Mutating a nanobody against an isochorismatase-like protein

The starting design was a nanobody that rested against an isochorismatase-like domain-containing protein from Bacilli, mainly through its CDR2 and CDR3 loops. All structures and binding effects described here are model predictions, not experimental findings. Residues are numbered sequentially along each chain, without an antibody numbering scheme.

Target sequence: MGNTALIIIDLQIGVQPENVPLYNLANVLNGVNQRIRLFREKNNPIIFVQHNDSDLVLNSPDWKLFSELDVKDTDIYINKTHANSFFQTDLNEQLRKLNINKLEICGAQTEYCVDTTIRMAHGLGYKLFMKKGLTTTLNSELLGAKTIIEHHENLWNNRFLTFL

Starting nanobody: EVQLVESGGGLVQAGGSLRLSCAASGSTLSEFANGWYRQAPGKQRVVVASIDSSGSADYSNSVKGRFTISRDNAKNTVYLQMNSLKPEDTAVYYCWLLTLDGDEYWGQGTQVTVSS

Folding the sequences together gives this model.
Amino acid sequence: MGNTALIIIDLQIGVQPENVPLYNLANVLNGVNQRIRLFREKNNPIIFVQHNDSDLVLNSPDWKLFSELDVKDTDIYINKTHANSFFQTDLNEQLRKLNINKLEICGAQTEYCVDTTIRMAHGLGYKLFMKKGLTTTLNSELLGAKTIIEHHENLWNNRFLTFL
Amino acid sequence: EVQLVESGGGLVQAGGSLRLSCAASGSTLSEFANGWYRQAPGKQRVVVASIDSSGSADYSNSVKGRFTISRDNAKNTVYLQMNSLKPEDTAVYYCWLLTLDGDEYWGQGTQVTVSS
């Protein structure tokens, strides 16, 4: 039986545009912190993935994780430049070295970096889990954020991941 | 130690109904995801119905509208009500539990046979 890692994707200040709220962010951050506490109690790895690009500049104030997150210097931090958290990063190598074969995934944005990372991790052979309600996104022109989240949760369940 | 014991399987004619029960010990079902998988002869075990730790139910497309998953927390038991049964529902049905840290537990299985 392999170990599980918690993968927390792109919960960064600049993912929330000024005056445009991420859906249900306060509850998402609280729920993510509850998962962090469980993983710390079990001494399981916690991995923060942070995106950077021309709109979210590495080491800028906006690039930083939300201050509410219960981070520690001993946690694992992965920088990425594409939606896929495995693409051009050492994430897979880090997981392999830790003998991880199960991932619990949360973060932002539901339909973009979270979805892409789920599908890649599934294709790489990881067994995936999620606590329902711990992804977030913005309203799009076509769909409200709640609809986007619920659509993806329905799509993922028992096809790519299992809800806890 | 978590243990799951299924009951209620058997032989039934197509169009009939069965109710499967799964009694849990060593764990509180309402705290975790649980449900039912089935394995037909020569096939892989696949999910039929599940309830996650938030209480939300989900069903495979092949059973939607015919099967209902439910829990009785006082009895620490999860049920699968199977209506309008078809021969393709013939399988061994397994109770399943998933803890919050991703550990899975399985029952021994109960045979359901649906004759035409």
């Amino acid at each position: 039986m392999g170990n599980t890692a918690l993968i927390i994707i792109d919960l960064q200040i600049g993912v929330q545009p000024e005056n445009v709220p991420l859906y249900n962010l306060a509850n998402v951050l609280n729920g993510v912190n509850q998962r962090i506490r469980l993983f710390r109690e079990k001494n399981n790895p916690i991995i923060f993935v942070q995106h950077n690009d021309s709109d979210l500049v590495l080491n800028s104030p906006d690039w930083k994780l939300f201050s509410e997150l219960d981070v520690k210097d001993t946690d694992i931090y992965i920088n990425k430049t594409h939606a896929n958290s495995f693409f051009q990063t050492d994430l897979n190598e880090q997981l392999r070295k830790l003998n991880i074969n199960k991932l619990e995934i949360c973060g932002a944005q539901t339909e973009y970096c979270v979805d892409t990372t789920i599908r890649m991790a599934h294709g790489l052979g990881y067994k995936l889990f999620m606590k329902k309600g711990l992804t977030t996104t913005l309203n799009s022109e076509l769909l409200g954020a709640k609809t986007i989240i619920e659509h993806h949760e329905n799509l993922w369940n028992n096809r790519f991941l299992t809800f806890l | 130690e978590v243990q799951l014991v299924e009951s209620g399987g058997g032989l039934v004619q197509a169009g009939g109904s069965l109710r499967l029960s799964c009694a849990a010990s060593g764990s509180t079902l309402s705290e975790f995801a649980n449900g039912w998988y089935r394995q037909a002869p020569g096939k892989q075990r696949v999910v039929v119905a599940s309830i996650d730790s938030s209480g939300s139910a989900d069903y495979s497309n092949s059973v939607k509208g015919r099967f209902t998953i439910s829990r009785d927390n006082a009895k620490n038991t999860v049920y699968l009500q199977m209506n309008s049964l078809k021969p393709e529902d013939t399988a061994v049905y397994y109770c399943w539990l998933l803890t919050l840290d991703g550990d899975e537990y399985w029952g021994q299985g109960t045979q359901v046979t649906v004759s035409s």

The nanobody's Ala33, Trp96 and Leu98 covered a patch formed by the target's Phe129, Thr162 and C-terminal Leu164. Around it, the nanobody's Asp52, Asp101 and Glu104 formed salt bridges with the target's Lys132, Lys42 and Lys127, respectively. Each trial mutated the current lead, the best design up to that point, and was compared with it.

Trial 1 combined S54D and S56D in CDR2. Ser54 had no steady contact, and Ser56 only grazed the target's Lys132. The predicted effect was neutral, so the lead stayed. The new aspartates formed salt bridges with the target's Lys131 and Lys132, but exposed charge pairs may gain little over contact with water.

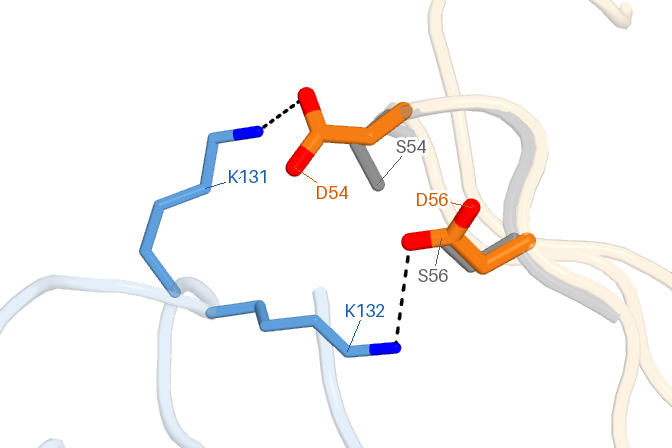
S54D and S56D beside the target's Lys131 and Lys132, with old side chains gray, new ones orange and target residues blue. Each close-up shows one of several predicted models, with close polar atoms joined by dashes; the text follows the consensus of the predictions, so the two can differ.

Trial 2 made D52I, replacing the CDR2 aspartate paired with the target's Lys132. It was computed to be unfavorable. Ile52 packed against the target's Lys132, Phe163 and Leu164, but the salt bridge was gone, as were the hydrogen bonds from neighboring Ser53 to the target's Leu164 backbone. The added packing apparently could not replace these polar links.

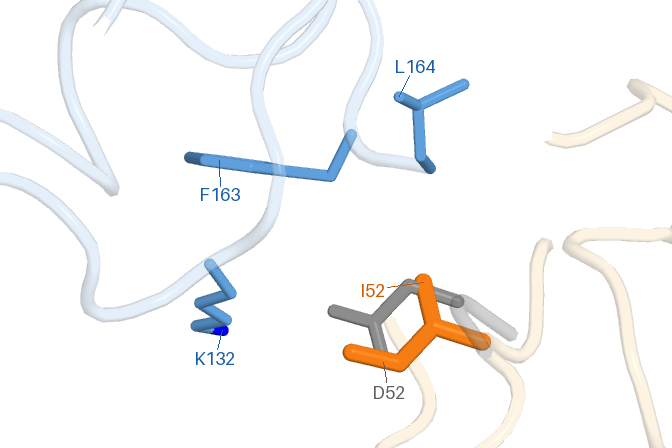
D52I with the target's Lys132, Phe163 and Leu164.

Trial 3 exchanged the same salt-bridging aspartate for tryptophan, D52W. This was predicted to be severely damaging. No reliable binding arrangement emerged, plausibly because the large ring both removed the charge and crowded the site.

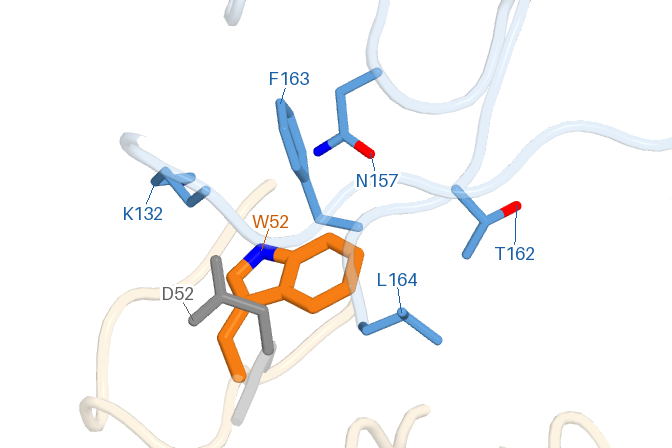
D52W laid onto the earlier design's pose, with the target's Lys132, Asn157, Thr162, Phe163 and Leu164.

Trial 4 paired A33I in CDR1 with T99I in CDR3. Ala33 packed against the target's Leu164, which Thr99 only brushed. The predicted effect was strongly negative. The nanobody could not be placed with confidence; crowding near Leu164 was a possible cause, though neither mutation was tested alone.

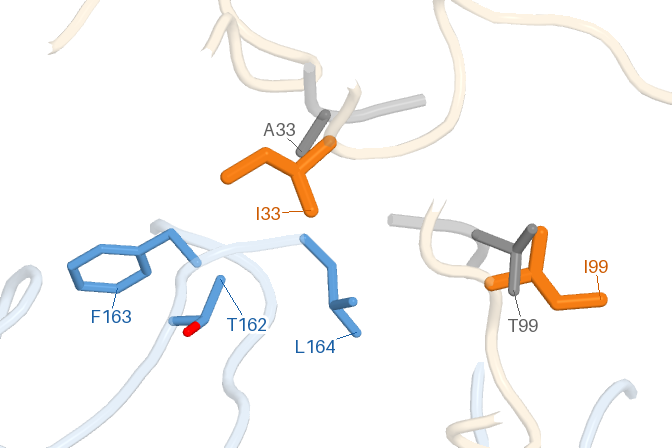
A33I and T99I with the target's Thr162, Phe163 and Leu164.

Trial 5 joined D52I and S56D, at the positions that respectively paired with and grazed the target's Lys132. The combination was computed to be unfavorable. Ile52 packed against that lysine and Asp56 formed a salt bridge to it, yet Ser53 again lost its bonds to the target's Leu164 backbone. This suggested that Asp52 helped position the loop in a way a nearby charge could not.

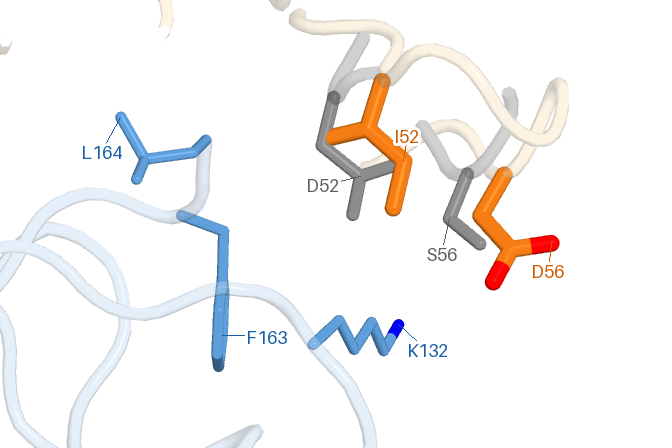
D52I and S56D with the target's Lys132, Phe163 and Leu164.

In trial 6 the mutations were S50D and G102P. Ser50 in CDR2 lightly touched the target's Asn158, while Gly102 in CDR3 made a backbone hydrogen bond to the target's Lys102. The predicted effect was negative. Neither new residue held a steady contact, and Asp101 lost its salt bridge, although Leu100 gained packing on the target's Leu164. Proline's rigidity may have reshaped CDR3, but Asp50 could also have contributed.

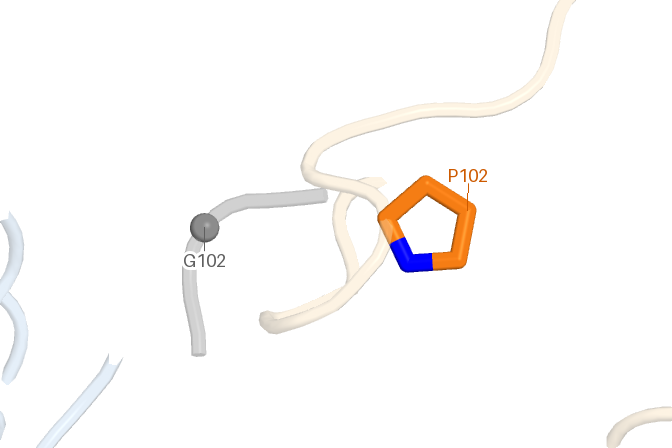
G102P, with the old binder laid onto the new pose and no target residue close enough to draw.

Trial 7 introduced S53T and L100P. Ser53 hydrogen-bonded to the target's Lys131 and Leu164 backbone, and the backbone of Leu100 in CDR3 bonded to the target's Arg35. The pair was predicted to be damaging. Those bonds all survived, and Thr53 added packing on Leu164, while the nanobody's Asp58 lost its hydrogen bond to the target's Asn157. The contacts did not clearly explain the result.

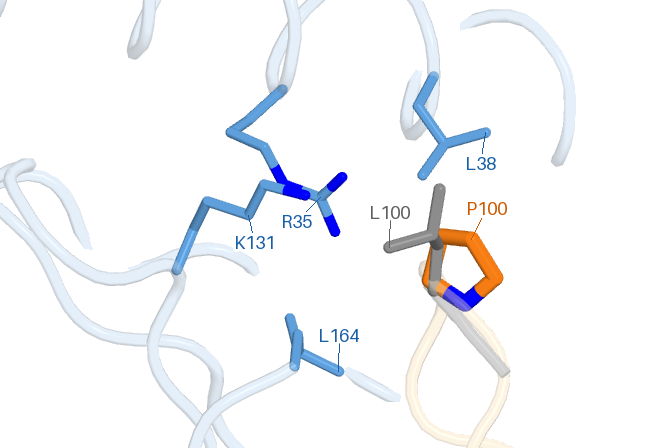
L100P with the target's Arg35, Leu38, Lys131 and Leu164.

Trial 8 placed two glycines in CDR2, S53G and D58G, where Ser53 bonded to the target's Lys131 and Leu164 and Asp58 to its Asn157. This was computed to be highly unfavorable. No dependable complex was modelled, perhaps because the glycines removed hydrogen-bonding groups and loosened the loop.

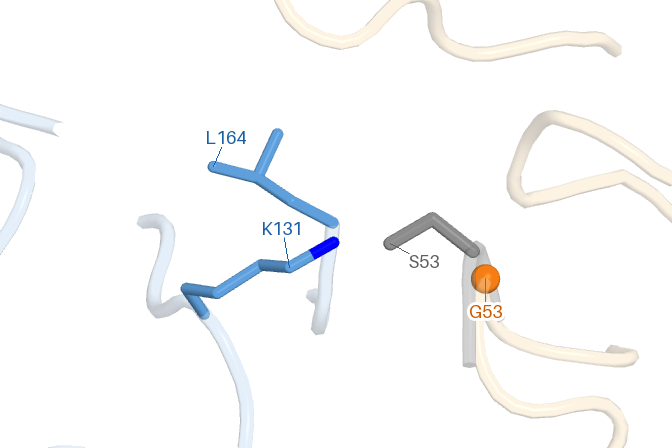
S53G with the target's Lys131 and Leu164.

Trial 9 combined S53D and T99A, changing the serine bonded to the target's Lys131 and Leu164 and the threonine that brushed Leu164. The predicted effect was sharply negative, and the nanobody's placement became uncertain. Asp53 might have been repelled by the target's terminal carboxylate, though the role of Ala99 could not be separated.

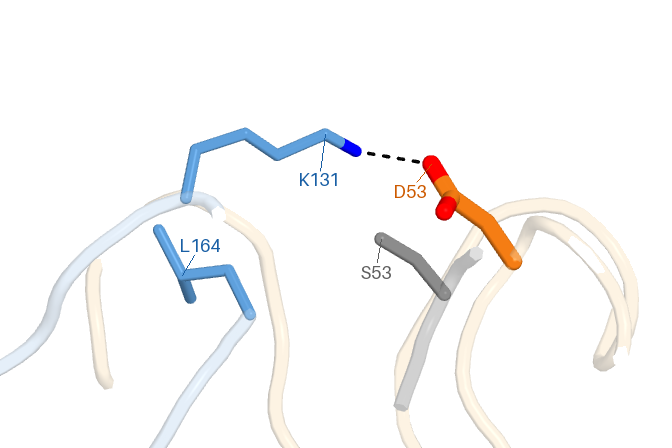
S53D with the target's Lys131 and Leu164.

Trial 10 made L98E in CDR3, where leucine lay against the target's Phe129, Thr162 and Leu164. It was predicted to be very damaging. No convincing complex remained, probably because burying a charge on this largely nonpolar patch was costly.

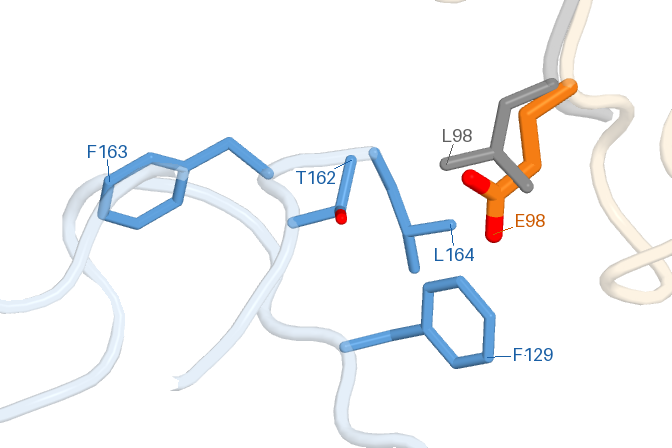
L98E laid onto the earlier design's pose, with the target's Phe129, Thr162, Phe163 and Leu164.

Trial 11 made G102T, at the glycine whose backbone bonded to the target's Lys102. The predicted effect was strongly positive, and this design became the current lead. Thr102 kept that bond, hydrogen-bonded to the target's Thr4, and packed against its Thr4, Phe129 and Leu164, although the nanobody's Asp58 let go of the target's Asn157. With both a hydroxyl and a methyl group, threonine seemed to suit a partly polar space that glycine had left empty.

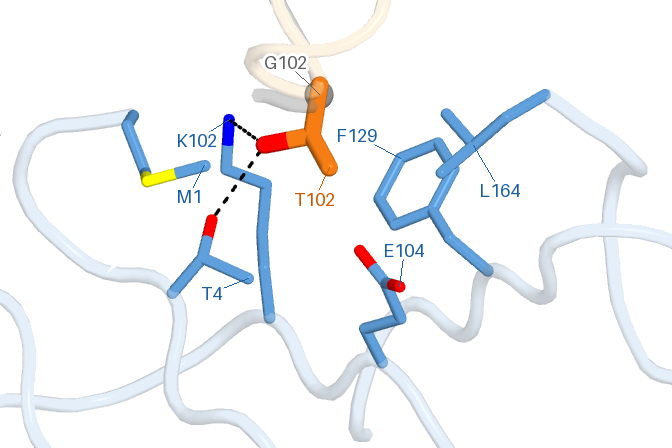
G102T with the target's Met1, Thr4, Lys102, Glu104, Phe129 and Leu164.

Trial 12 applied W96N and T99Y to this lead's CDR3. Trp96 rested on the target's Thr162, and Thr99 skimmed its Leu164. The pair was computed to be highly unfavorable. Neither replacement made steady contact, Ser53 lost its backbone bond to the target's Leu164, and Leu100 no longer packed on the target's Lys131. Either mutation might have disturbed how the loops sat.

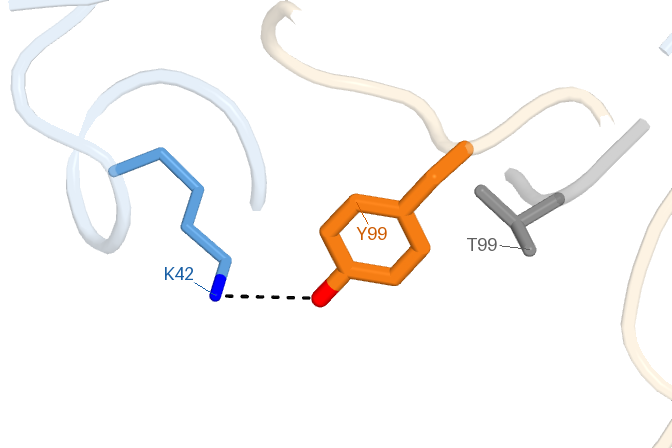
T99Y with the target's Lys42.

Trial 13 tested T102N, replacing the threonine that bonded to the target's Thr4 and Lys102 and packed on its Thr4, Phe129 and Leu164. The predicted effect was negative. Asn102 kept the backbone bond and some packing, but it hydrogen-bonded to the target's Glu104 instead of Thr4 and no longer reached Leu164. Its more polar amide probably fitted the space less well.

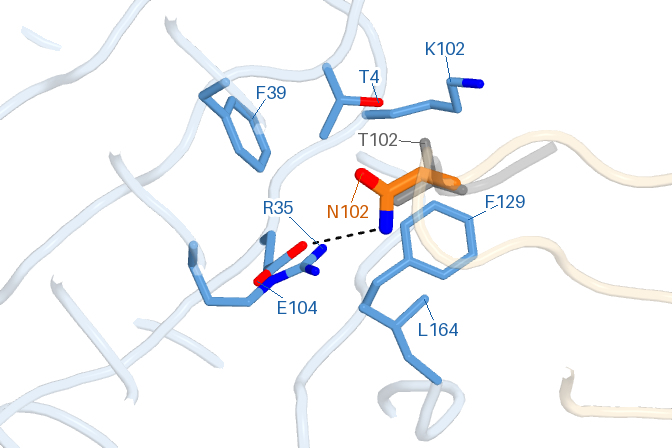
T102N with the target's Thr4, Arg35, Phe39, Lys102, Glu104, Phe129 and Leu164.

Trial 14 made S56D alone; in the current lead, Ser56 hydrogen-bonded to the target's Lys132. The mutation was predicted to be tolerated, with no clear gain, and was not kept. A salt bridge replaced the hydrogen bond, perhaps adding little because Asp52 already paired with that lysine.

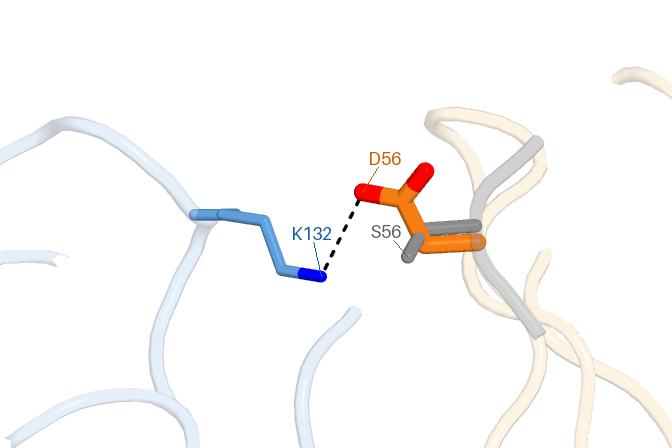
S56D with the target's Lys132.

Trial 15 combined L100F and D101S. Leu100 bonded through its backbone to the target's Arg35 and packed on its Lys131 and Leu164, while Asp101 touched the target's Met1 and paired with Lys42. Predicted binding was essentially unchanged, and the lead stood. Phe100 preserved the leucine's contacts and Ser101 still touched Met1, but the salt bridge disappeared, along with Ser53's bond to the target's Lys131. Neither link appeared essential.

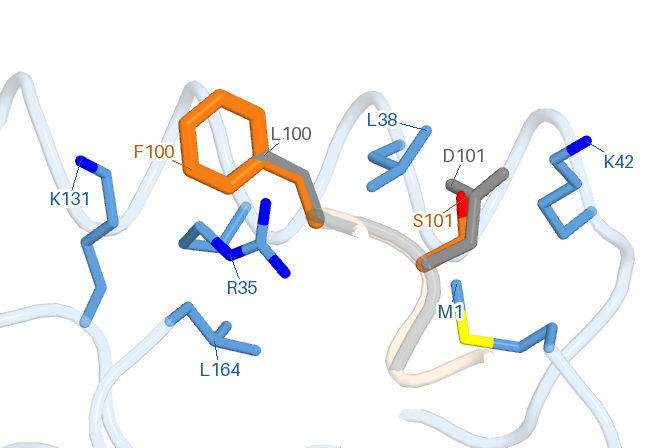
L100F and D101S with the target's Met1, Arg35, Leu38, Lys42, Lys131 and Leu164.

Trial 16 brought together A33G and T102Y. Ala33 packed on the target's Leu164, and Thr102 sat among its Thr4, Lys102, Phe129 and Leu164. This was predicted to be severely damaging. Gly33 hardly reached Leu164. Tyr102 packed broadly, extending to the target's Met1 and Phe39, and bonded to the target's Glu104, but lost the hydrogen bonds to Thr4 and Lys102. Leu100 also came off the target's Lys131. The ring may have been too large, though Gly33 could have shared responsibility.

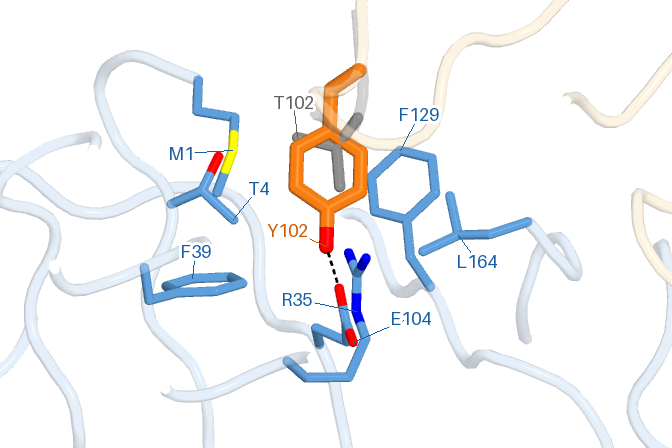
T102Y with the target's Met1, Thr4, Arg35, Phe39, Glu104, Phe129 and Leu164.

Trial 17 paired L98E with D101V. Leu98 covered the target's Phe129, Thr162 and Leu164, and Asp101 contacted its Met1 and Lys42. The pair was computed to be strongly unfavorable, leaving no trustworthy placement. L98E alone had done the same to the starting design, so it was the likely cause.

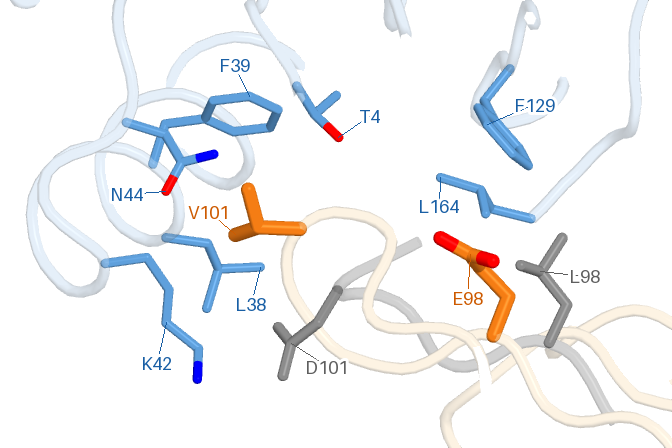
L98E and D101V with the target's Thr4, Leu38, Phe39, Lys42, Asn44, Phe129 and Leu164.

Trial 18 introduced L100Q and D101E, where Leu100 contacted the target's Arg35, Lys131 and Leu164, and Asp101 its Met1 and Lys42. The pair was predicted to be advantageous and became the current lead. Gln100 retained the leucine's contacts and added a hydrogen bond to Lys131, while Glu101 packed on the target's Met1 and Leu38 without the salt bridge. Ala33 lost its packing on Leu164, and Ser53 its bond to Lys131. Long side chains with polar tips may have suited this edge by combining packing with exposure to water, but neither mutation was isolated.

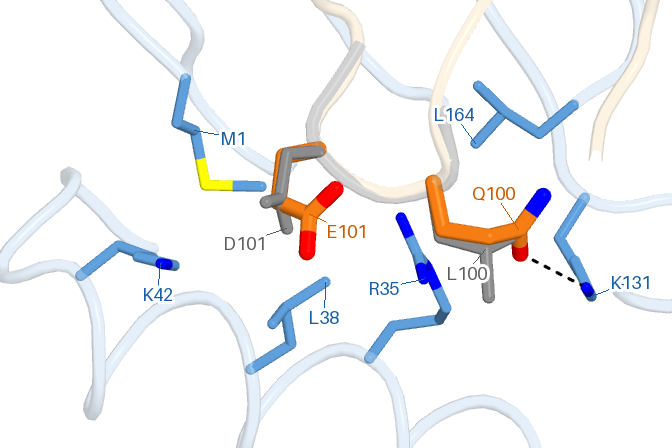
L100Q and D101E with the target's Met1, Arg35, Leu38, Lys42, Lys131 and Leu164.

The best design overall carried L100Q, D101E and G102T. Its predicted binding was far better than that of the starting design, and its interface was modelled with confidence.

Final nanobody: EVQLVESGGGLVQAGGSLRLSCAASGSTLSEFANGWYRQAPGKQRVVVASIDSSGSADYSNSVKGRFTISRDNAKNTVYLQMNSLKPEDTAVYYCWLLTQETDEYWGQGTQVTVSS

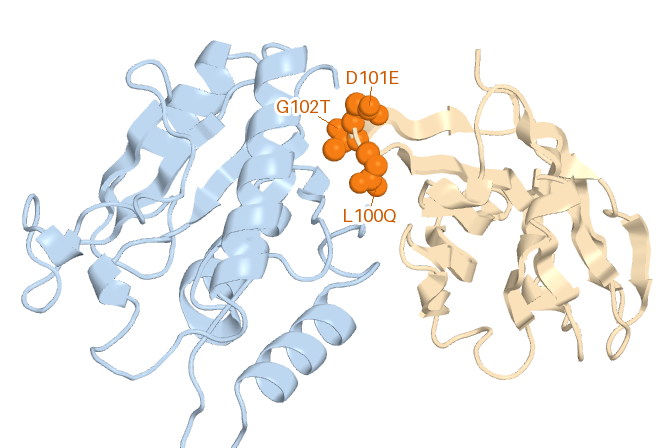
The whole final complex, with the target pale blue, the binder pale orange and side chains that differ from the start as orange spheres.

For this target, the predictions favored covering Phe129, Thr162 and Leu164 with a nonpolar core, supplied by the nanobody's Leu98 and Trp96. At nanobody position 102 they favored threonine, compact enough to pack there while hydrogen-bonding to the target's Thr4 and Lys102. In CDR2 they favored keeping Asp52 against the target's Lys132 and Ser53 on its Leu164 backbone. Nanobody positions 100 and 101 were more permissive, with glutamine and glutamate together faring best.

The predictions disfavored a negative charge at nanobody position 98, hydrophobic replacements for Asp52, and asparagine at 102. Proline or tyrosine at 102 and mutations at 33, 53, 96 or 99 also fared poorly, though only in pairs. Extra salt bridges from positions 54 and 56 brought no predicted benefit, so the models favored a close fit around the target's C-terminus over more charge pairs at the edge.